Designing a nanobody against a Sel1 repeat protein

The target is a Sel1 repeat family protein from Linnemannia hyalina.

Target sequence: MRNGGDYLEQDYSKALQWYLKASDAGNASAMFNIGFMYDDGRGVEQDAGKAMDWCLKASDSGDARAMFNIGFMYRIGRGVEQDDGKAMEWYTKARSAELAGVTA

Starting nanobody, numbered sequentially rather than by an antibody scheme: QVQLVESGGGLVQAGGSLRLSCAASGFTSNAWLVWWYRQAPGKEREWVAAINDEGDITWYADSVKGRFTISRDNAKNTVYLQMNSLKPEDTAVYYCNVYYKESVGRTGRYWGQGTQVTVSA

Here is the predicted structure of the unmutated complex.
Amino acid sequence: MRNGGDYLEQDYSKALQWYLKASDAGNASAMFNIGFMYDDGRGVEQDAGKAMDWCLKASDSGDARAMFNIGFMYRIGRGVEQDDGKAMEWYTKARSAELAGVTA
Amino acid sequence: QVQLVESGGGLVQAGGSLRLSCAASGFTSNAWLVWWYRQAPGKEREWVAAINDEGDITWYADSVKGRFTISRDNAKNTVYLQMNSLKPEDTAVYYCNVYYKESVGRTGRYWGQGTQVTVSA
């Protein structure tokens, strides 16, 4: 399956090139997608530290789903030492960003 | 051995509703994050919704806010995506992606084959 199934998808390396260009233009969604690619190890070698770095960049640009993902990375100790307190802090940040977007 | 089964897709008229399910087995705890994403032919994947392990923190893409609701039933190890007011542009294969830490330092990321949603005008 894996050897045959992956040949049907677009080149993940080209997807990364597109996201890098969009990130250079300030696109927070692209920053998040790069983080996810490093976390998943598709198109790049898996690297939890880089995944966190890119999620932090997306969070700094206001991406609430990146804040949410960072919270879960602390929840399970992915790329950082496990810490439920920090997980809750990041979840709270994500919720506040979502409510600011929804409650208008 | 972790397994994910998406279900609930189908053909529906614009304005209709569908409820997708992502049933997970082989997990030993509820410490898992669920993302729904979708991909239409010739398009990039679009992240649609997410829910944390406790079910109290959610995220939605702007394209679906107010129409889609993600929820989970941890007793059944199942996450749901309720999709209301469906539009032709919602036509895609929908995947759940589960992010779970295995007991020994490895991150488990799991997804199934997806479920087709087709919305006719």
């Amino acid at each position: 399956m894996r050897n045959g199934g992956d040949y049907l998808e677009q080149d993940y390396s080209k997807a990364l090139q597109w996201y890098l260009k969009a990130s250079d233009a300030g696109n927070a969604s692209a920053m998040f997608n790069i983080g996810f690619m490093y976390d998943d190890g598709r198109g790049v070698e898996q690297d939890a530290g880089k995944a966190m770095d890119w999620c932090l960049k997306a969070s700094d640009s206001g991406d609430a789903r990146a804040m949410f993902n960072i919270g879960f990375m602390y929840r399970i100790g992915r790329g950082v030492e496990q810490d439920d307190g920090k997980a809750m802090e990041w979840y709270t940040k994500a919720r506040s960003a979502e409510l600011a977007g929804v409650t208008a | 051995q972790v397994q994910l089964v998406e279900s609930g897709g189908g053909l529906v008229q614009a304005g209709g509703s569908l409820r997708l399910s992502c049933a997970a087995s082989g997990f030993t705890s509820n410490a898992w994050l669920v993302w729904w994403y979708r991909q239409a032919p010739g398009k990039e994947r679009e992240w649609v919704a997410a829910i944390n392990d406790e079910g109290d923190i959610t995220w939605y893409a702007d394209s679906v806010k107010g129409r889609f609701t993600i929820s989970r039933d941890n007793a059944k190890n199942t996450v749901y995506l309720q999709m209301n007011s469906l539009k032709p542009e919602d036509t895609a294969v929908y995947y759940c992606n589960v992010y779970y830490k295995e007991s020994v330092g490895r991150t488990g990321r799991y997804w199934g084959q997806g479920t087709q949603v087709t919305v006719s005008a």

All structures and binding effects here are computed, not measured.

Round 1. What do the nanobody mutations L33Y, D56P and Y99H do?

Prediction: The modelled interface improves. In CDR1, the longer Y33 keeps leucine's contact with target F72 and also reaches I76, plausibly covering more hydrophobic surface. In CDR2, P56 gives up a backbone hydrogen bond to target R95. In CDR3, H99 still hydrogen-bonds to target D39 but leaves F72 and I76. No single mutation can be credited, and all three carry forward into the incumbent, the best design so far.

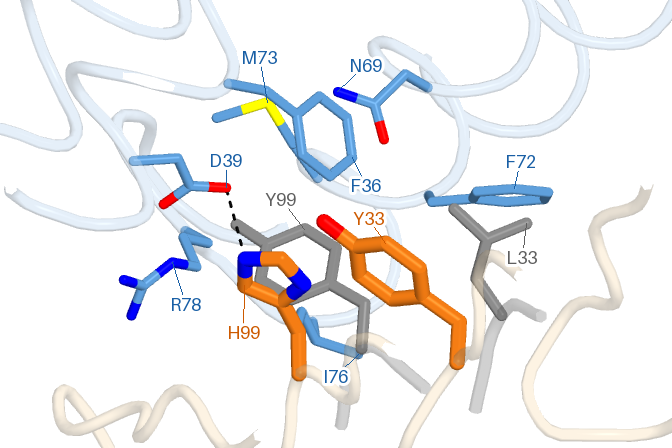
Y99H and L33Y near target D39, F72, I76 and R78, with old side chains gray, new ones orange and target residues blue. Only one of the repeated predictions is pictured each time, with dashes for its possible hydrogen bonds; the discussion ignores those that don't recur across predictions.

Round 2. How do E54Q and K101Q compare with the incumbent?

Prediction: The pair is predicted to strengthen binding greatly. In CDR3, K101 only rests against target I76, whereas Q101 also hydrogen-bonds to its backbone. That may outweigh the salt bridge to target R75 lost with CDR2's E54. Both mutations join the incumbent.

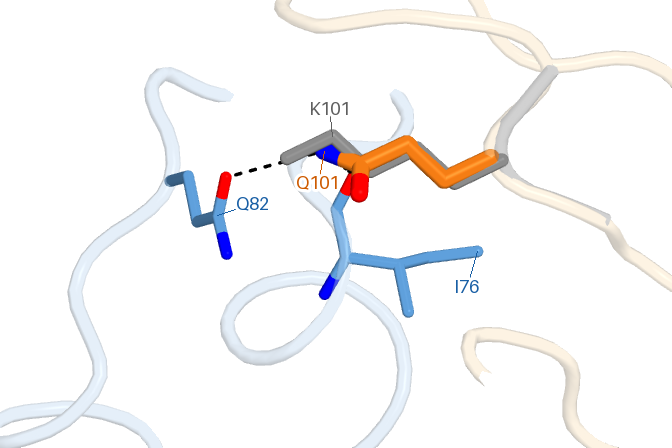
K101Q beside target I76 and Q82.

Round 3. What follows from W32G, Y33W and R109N?

Prediction: The modelled interface deteriorates sharply, and the nanobody sits differently. W33 trades target F72, M73 and I76 for a patch including M88 and Y91, perhaps because its larger ring fits the old site poorly. In CDR3, N109 loses arginine's hydrogen bonds to the target backbone at D39 and D40. The incumbent stays.

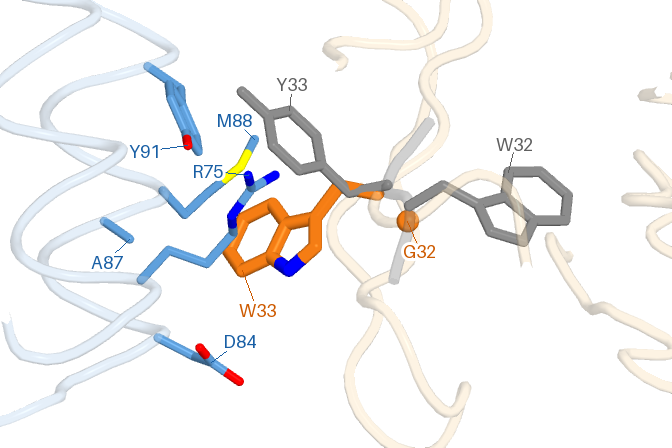
Y33W and W32G with target R75, M88 and Y91, the old binder overlaid on the new pose.

Round 4. What about I57V, T58W and R109H?

Prediction: The variant underperforms badly in silico and is dropped. It has no reliable placement, so new contacts cannot explain the result. The incumbent's I57, in CDR2, lies against target F68, F72 and Y91, and its R109 reaches target D40; shorter side chains may serve both sites less well.

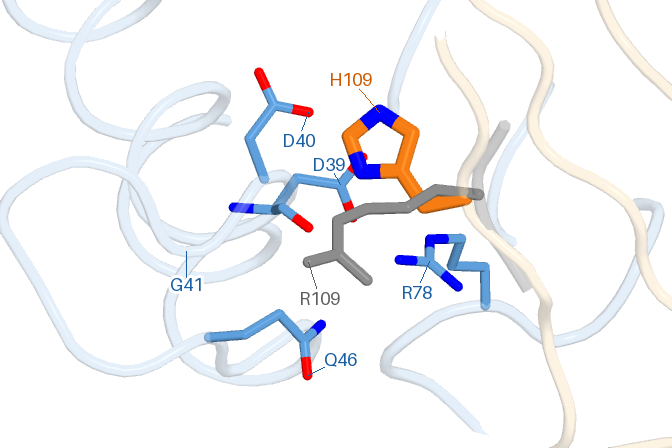
R109H near target D39, D40 and R78, overlaid on the incumbent's pose.

Round 5. How do N97E and Y100D in CDR3 fare?

Prediction: They are predicted to destabilize the complex severely and are discarded. Both original residues only graze the target, and the variant's position is uncertain. Added negative charge near target D39 and D40 is one possible cause.

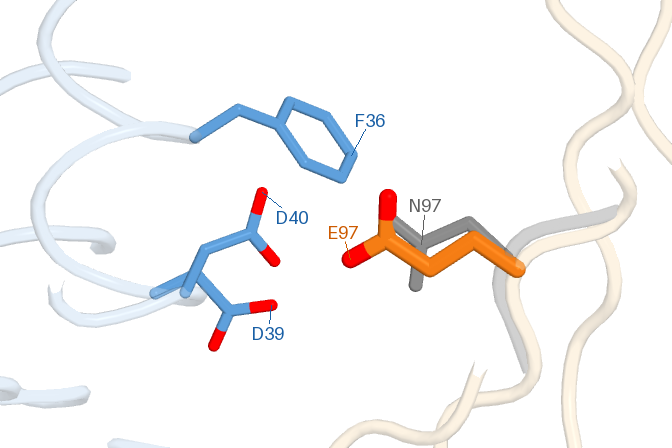
N97E near target F36, D39 and D40, overlaid on the incumbent's pose.

Round 6. What happens with I57F and H99Y?

Prediction: The predicted effect is strongly negative. The nanobody shifts, and F57 leaves target F72 while gaining M88 and R95. Y99 hydrogen-bonds to target R78 instead of D39. The bulkier ring at binder position 57 may force the move. Neither mutation is kept.

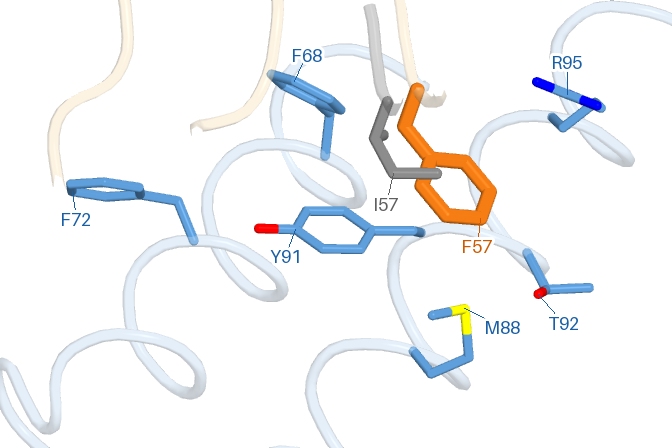
I57F among target F68, F72, M88, Y91 and R95.

Round 7. And if I57F is paired with A31I?

Prediction: The modelled interface deteriorates greatly, so the incumbent stands. In CDR1, I31 meets target R75, while F57 again swaps target F72 for M88 and R95, and binder Y33 loses target M73. The repeated pattern casts suspicion on F57.

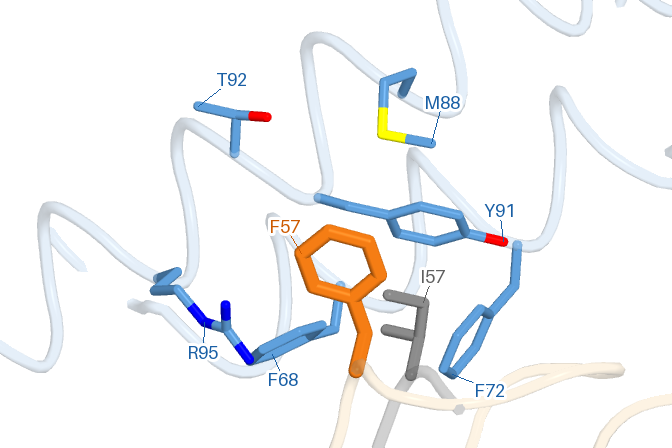
I57F with target F68, F72, M88, Y91 and R95.

Round 8. What comes of Y33A, H99Q and V104S?

Prediction: They are predicted to weaken binding and are set aside. The small A33 keeps target F72 but not M73 or I76, and Q99 loses target F36, D39 and R78. The nanobody shifts, plausibly for lack of these supports. Binder position 104 makes no lasting contact either way.

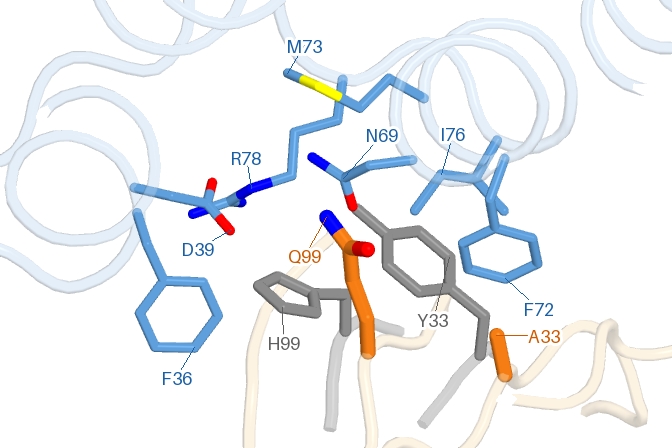
H99Q and Y33A near target F36, D39, F72, M73 and I76.

Round 9. How does P56D with I57F perform?

Prediction: It underperforms the incumbent by a wide margin in silico. The restored D56 does not regain its hydrogen bond, and F57 once more leaves target F72. In the shifted complex, binder Y33 loses target M73 and I76, again suggesting that phenylalanine fits less well than branched isoleucine.

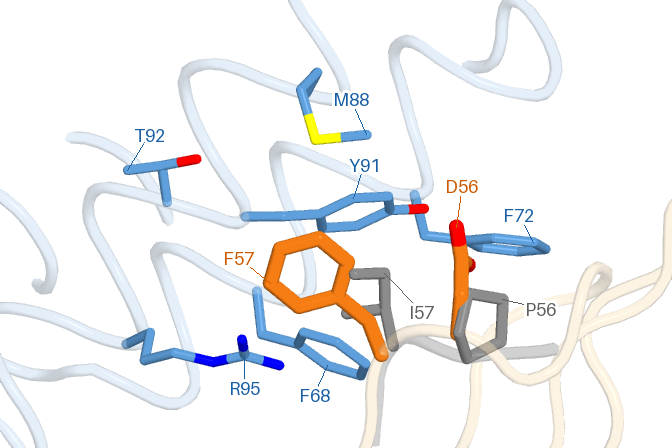
I57F and P56D with target F68, F72, Y91 and R95.

Round 10. What is the effect of A31D and H99L?

Prediction: The predicted effect is heavily negative, and neither is retained. D31 finds no stable partner. L99 touches target I76 and R78, but its hydrocarbon side chain cannot replace histidine's hydrogen bond to target D39, and it loses F36. Either loss may contribute.

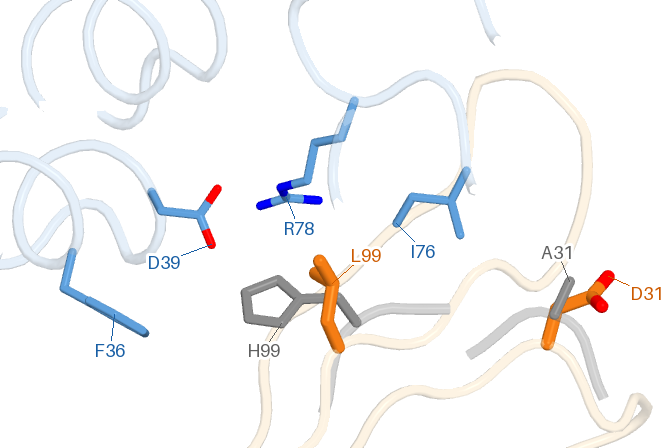
H99L and A31D with target F36, D39, I76 and R78.

Round 11. What do Y33A and H99F bring?

Prediction: They are predicted to weaken binding greatly and are rejected. No dependable arrangement emerges to explain why, though alanine lacks the ring that covers target M73 and I76, and a phenylalanine side chain cannot hydrogen-bond to target D39.

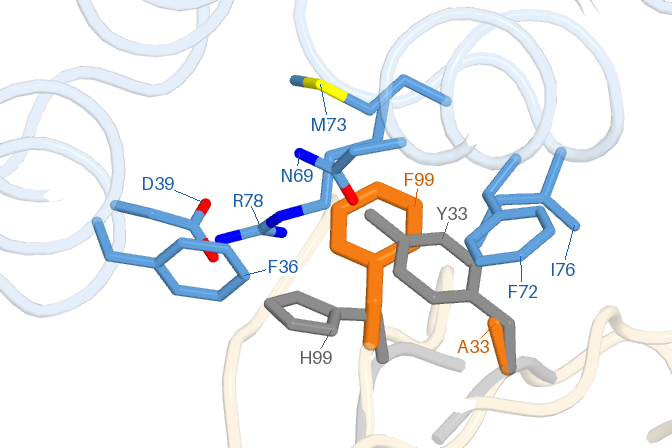
H99F and Y33A near target D39, F72, M73 and I76, overlaid on the incumbent's pose.

Round 12. Where do Y33H and D53N lead?

Prediction: The modelled interface deteriorates severely, leaving the incumbent in place. The variant's contacts are uncertain. In CDR2, neutral N53 cannot keep aspartate's salt bridge with target R75, and the smaller, more polar H33 may suit the hydrophobic patch less well.

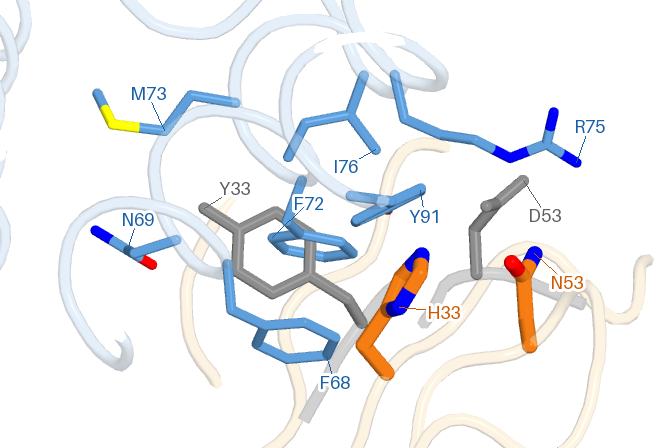
Y33H and D53N near target F72, M73, R75 and I76.

Round 13. How do A31D, Y33A and E102D fare together?

Prediction: They greatly underperform in silico and are dropped. The variant cannot be placed with confidence. Of the residues replaced, only Y33 has substantial target contacts, making its loss a plausible cause, although a charge near hydrophobic target I76 could also matter.

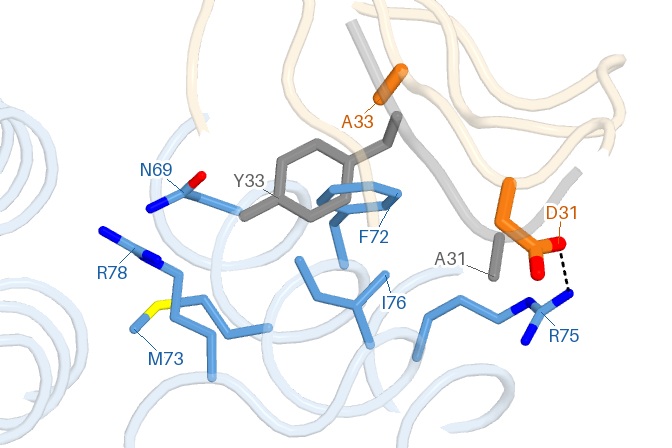
Y33A and A31D near target F72, M73, R75 and I76.

Round 14. What if Y33A and H99Q come with Q101K?

Prediction: The combination is predicted to destabilize the complex greatly and is not kept. A33 loses target M73 and I76, Q99 hydrogen-bonds to target N69 instead of D39, and K101 lacks the bond to the target's I76 backbone. The larger setback than in round 8 hints that Q101 matters, though that round also included V104S.

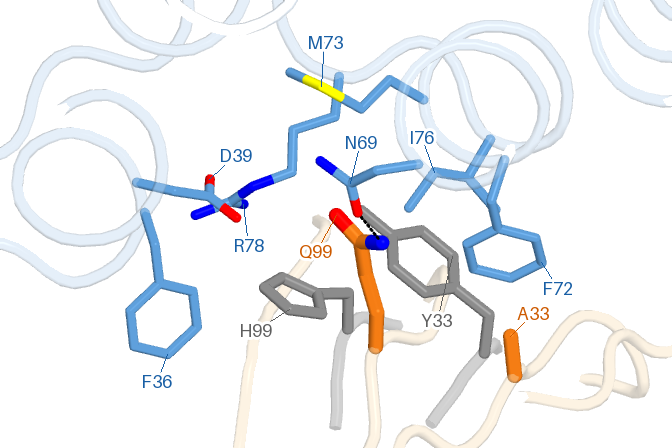
H99Q and Y33A with target D39, N69, F72 and I76.

Round 15. What results from Y33R and R109K?

Prediction: The predicted effect is very negative, and the incumbent remains. With no trustworthy placement, the cause is unclear. R33 would bring charge to the hydrophobic patch around target F72, and K109 may not reproduce arginine's hydrogen bonds to the target backbone.

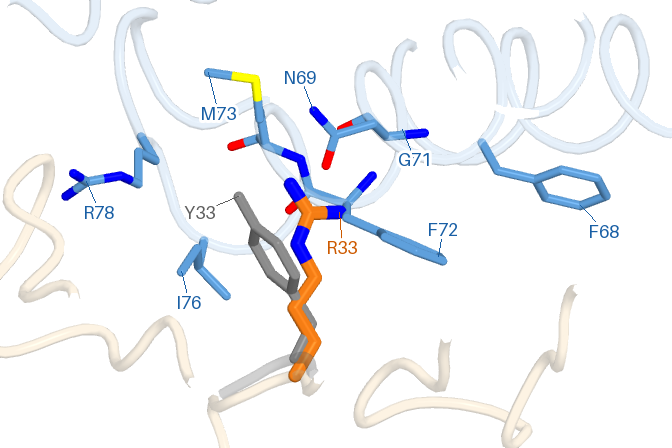
Y33R near target F72, M73 and I76, overlaid on the incumbent's pose.

Round 16. How does the complex respond to W35Y and Y100L?

Prediction: The modelled interface deteriorates steeply, and both are discarded. In CDR1, W35 spans target F32, F36, R65, N69 and F72 and hydrogen-bonds to N69. Y35 instead meets target R65 and F68 in a different binding arrangement, suggesting that the broad indole helps seat the nanobody. Binder position 100 only brushes the target in either case.

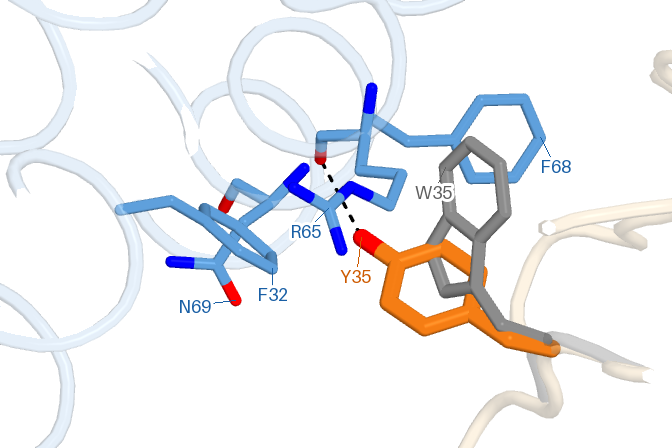
W35Y with target F32, R65, F68 and N69, the old binder overlaid on the new pose.

Round 17. What do A31I and H99Y do together?

Prediction: They are predicted to stabilize the complex. I31 presses against target I76, which alanine only grazes. Y99 lies against target F36, D39 and R78, without histidine's hydrogen bond. Added packing may offset that loss and the loss of binder R109's bonds to the target backbone. Both carry forward. Each earlier accompanied I57F, which further implicates that mutation in rounds 6 and 7.

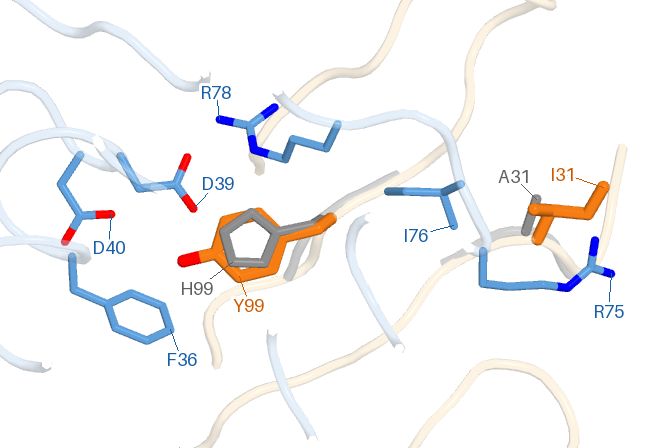
H99Y and A31I near target F36, D39, I76 and R78.

Round 18. What changes with I31E and T107S?

Prediction: The pair is predicted to weaken binding sharply and is rejected. The variant has no reliable placement, so any explanation is tentative. E31 would put charge beside target I76, while S107 lacks the methyl group of T107, a CDR3 residue that sits against target I76 and R78.

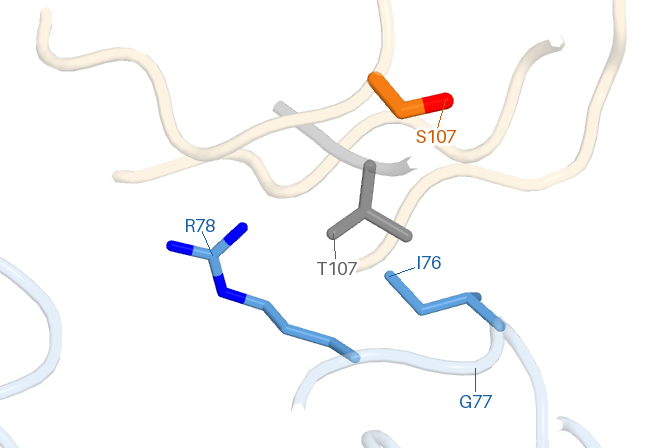
T107S near target I76, G77 and R78, overlaid on the incumbent's pose.

The best design overall comes from round 17 and far outperforms the start in silico. It carries A31I, L33Y, E54Q, D56P and K101Q, with position 99 back to its original tyrosine.

Final sequence: QVQLVESGGGLVQAGGSLRLSCAASGFTSNIWYVWWYRQAPGKEREWVAAINDQGPITWYADSVKGRFTISRDNAKNTVYLQMNSLKPEDTAVYYCNVYYQESVGRTGRYWGQGTQVTVSA

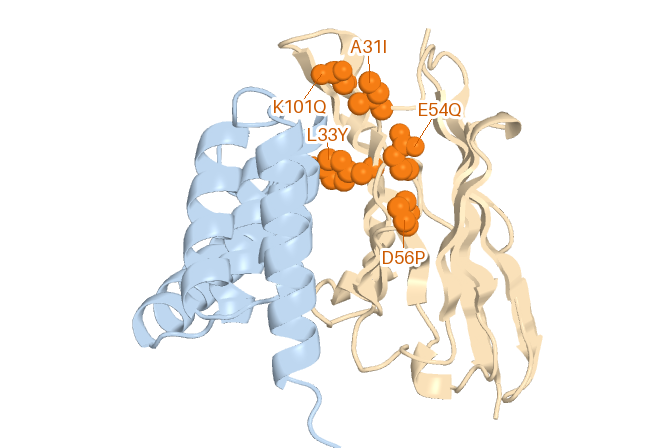
The whole final complex, with the target pale blue, the binder pale orange and side chains that differ from the start as orange spheres.

The predictions favor a binder that covers the target's hydrophobic helical surface with well-fitted side chains. Binder Y33 covers target F72, M73 and I76, and binder I31 adds nonpolar contact with the last of these. Binder W35 spans target F32, F36 and F72, while the branched I57 fits against target F68, F72 and Y91. At binder position 99, the favored designs have a ring with a polar group, tyrosine or histidine, beside target F36, D39 and R78. Binder W47 and W59 add aromatic contacts but were never varied.

Around this core, the predictions favor matched polar partners: acidic D53 for target R75, basic R109 for target D40, Q101 for the target's I76 backbone and Q82, and T107 for target R78.

They disfavor phenylalanine at binder position 57, replacing Y33, W35 or R109, neutralizing D53, and placing acidic residues at 31, 97 or 100. Because every round combines mutations, these preferences are inferences, best supported where the pattern repeats, as it does for keeping Y33 and I57.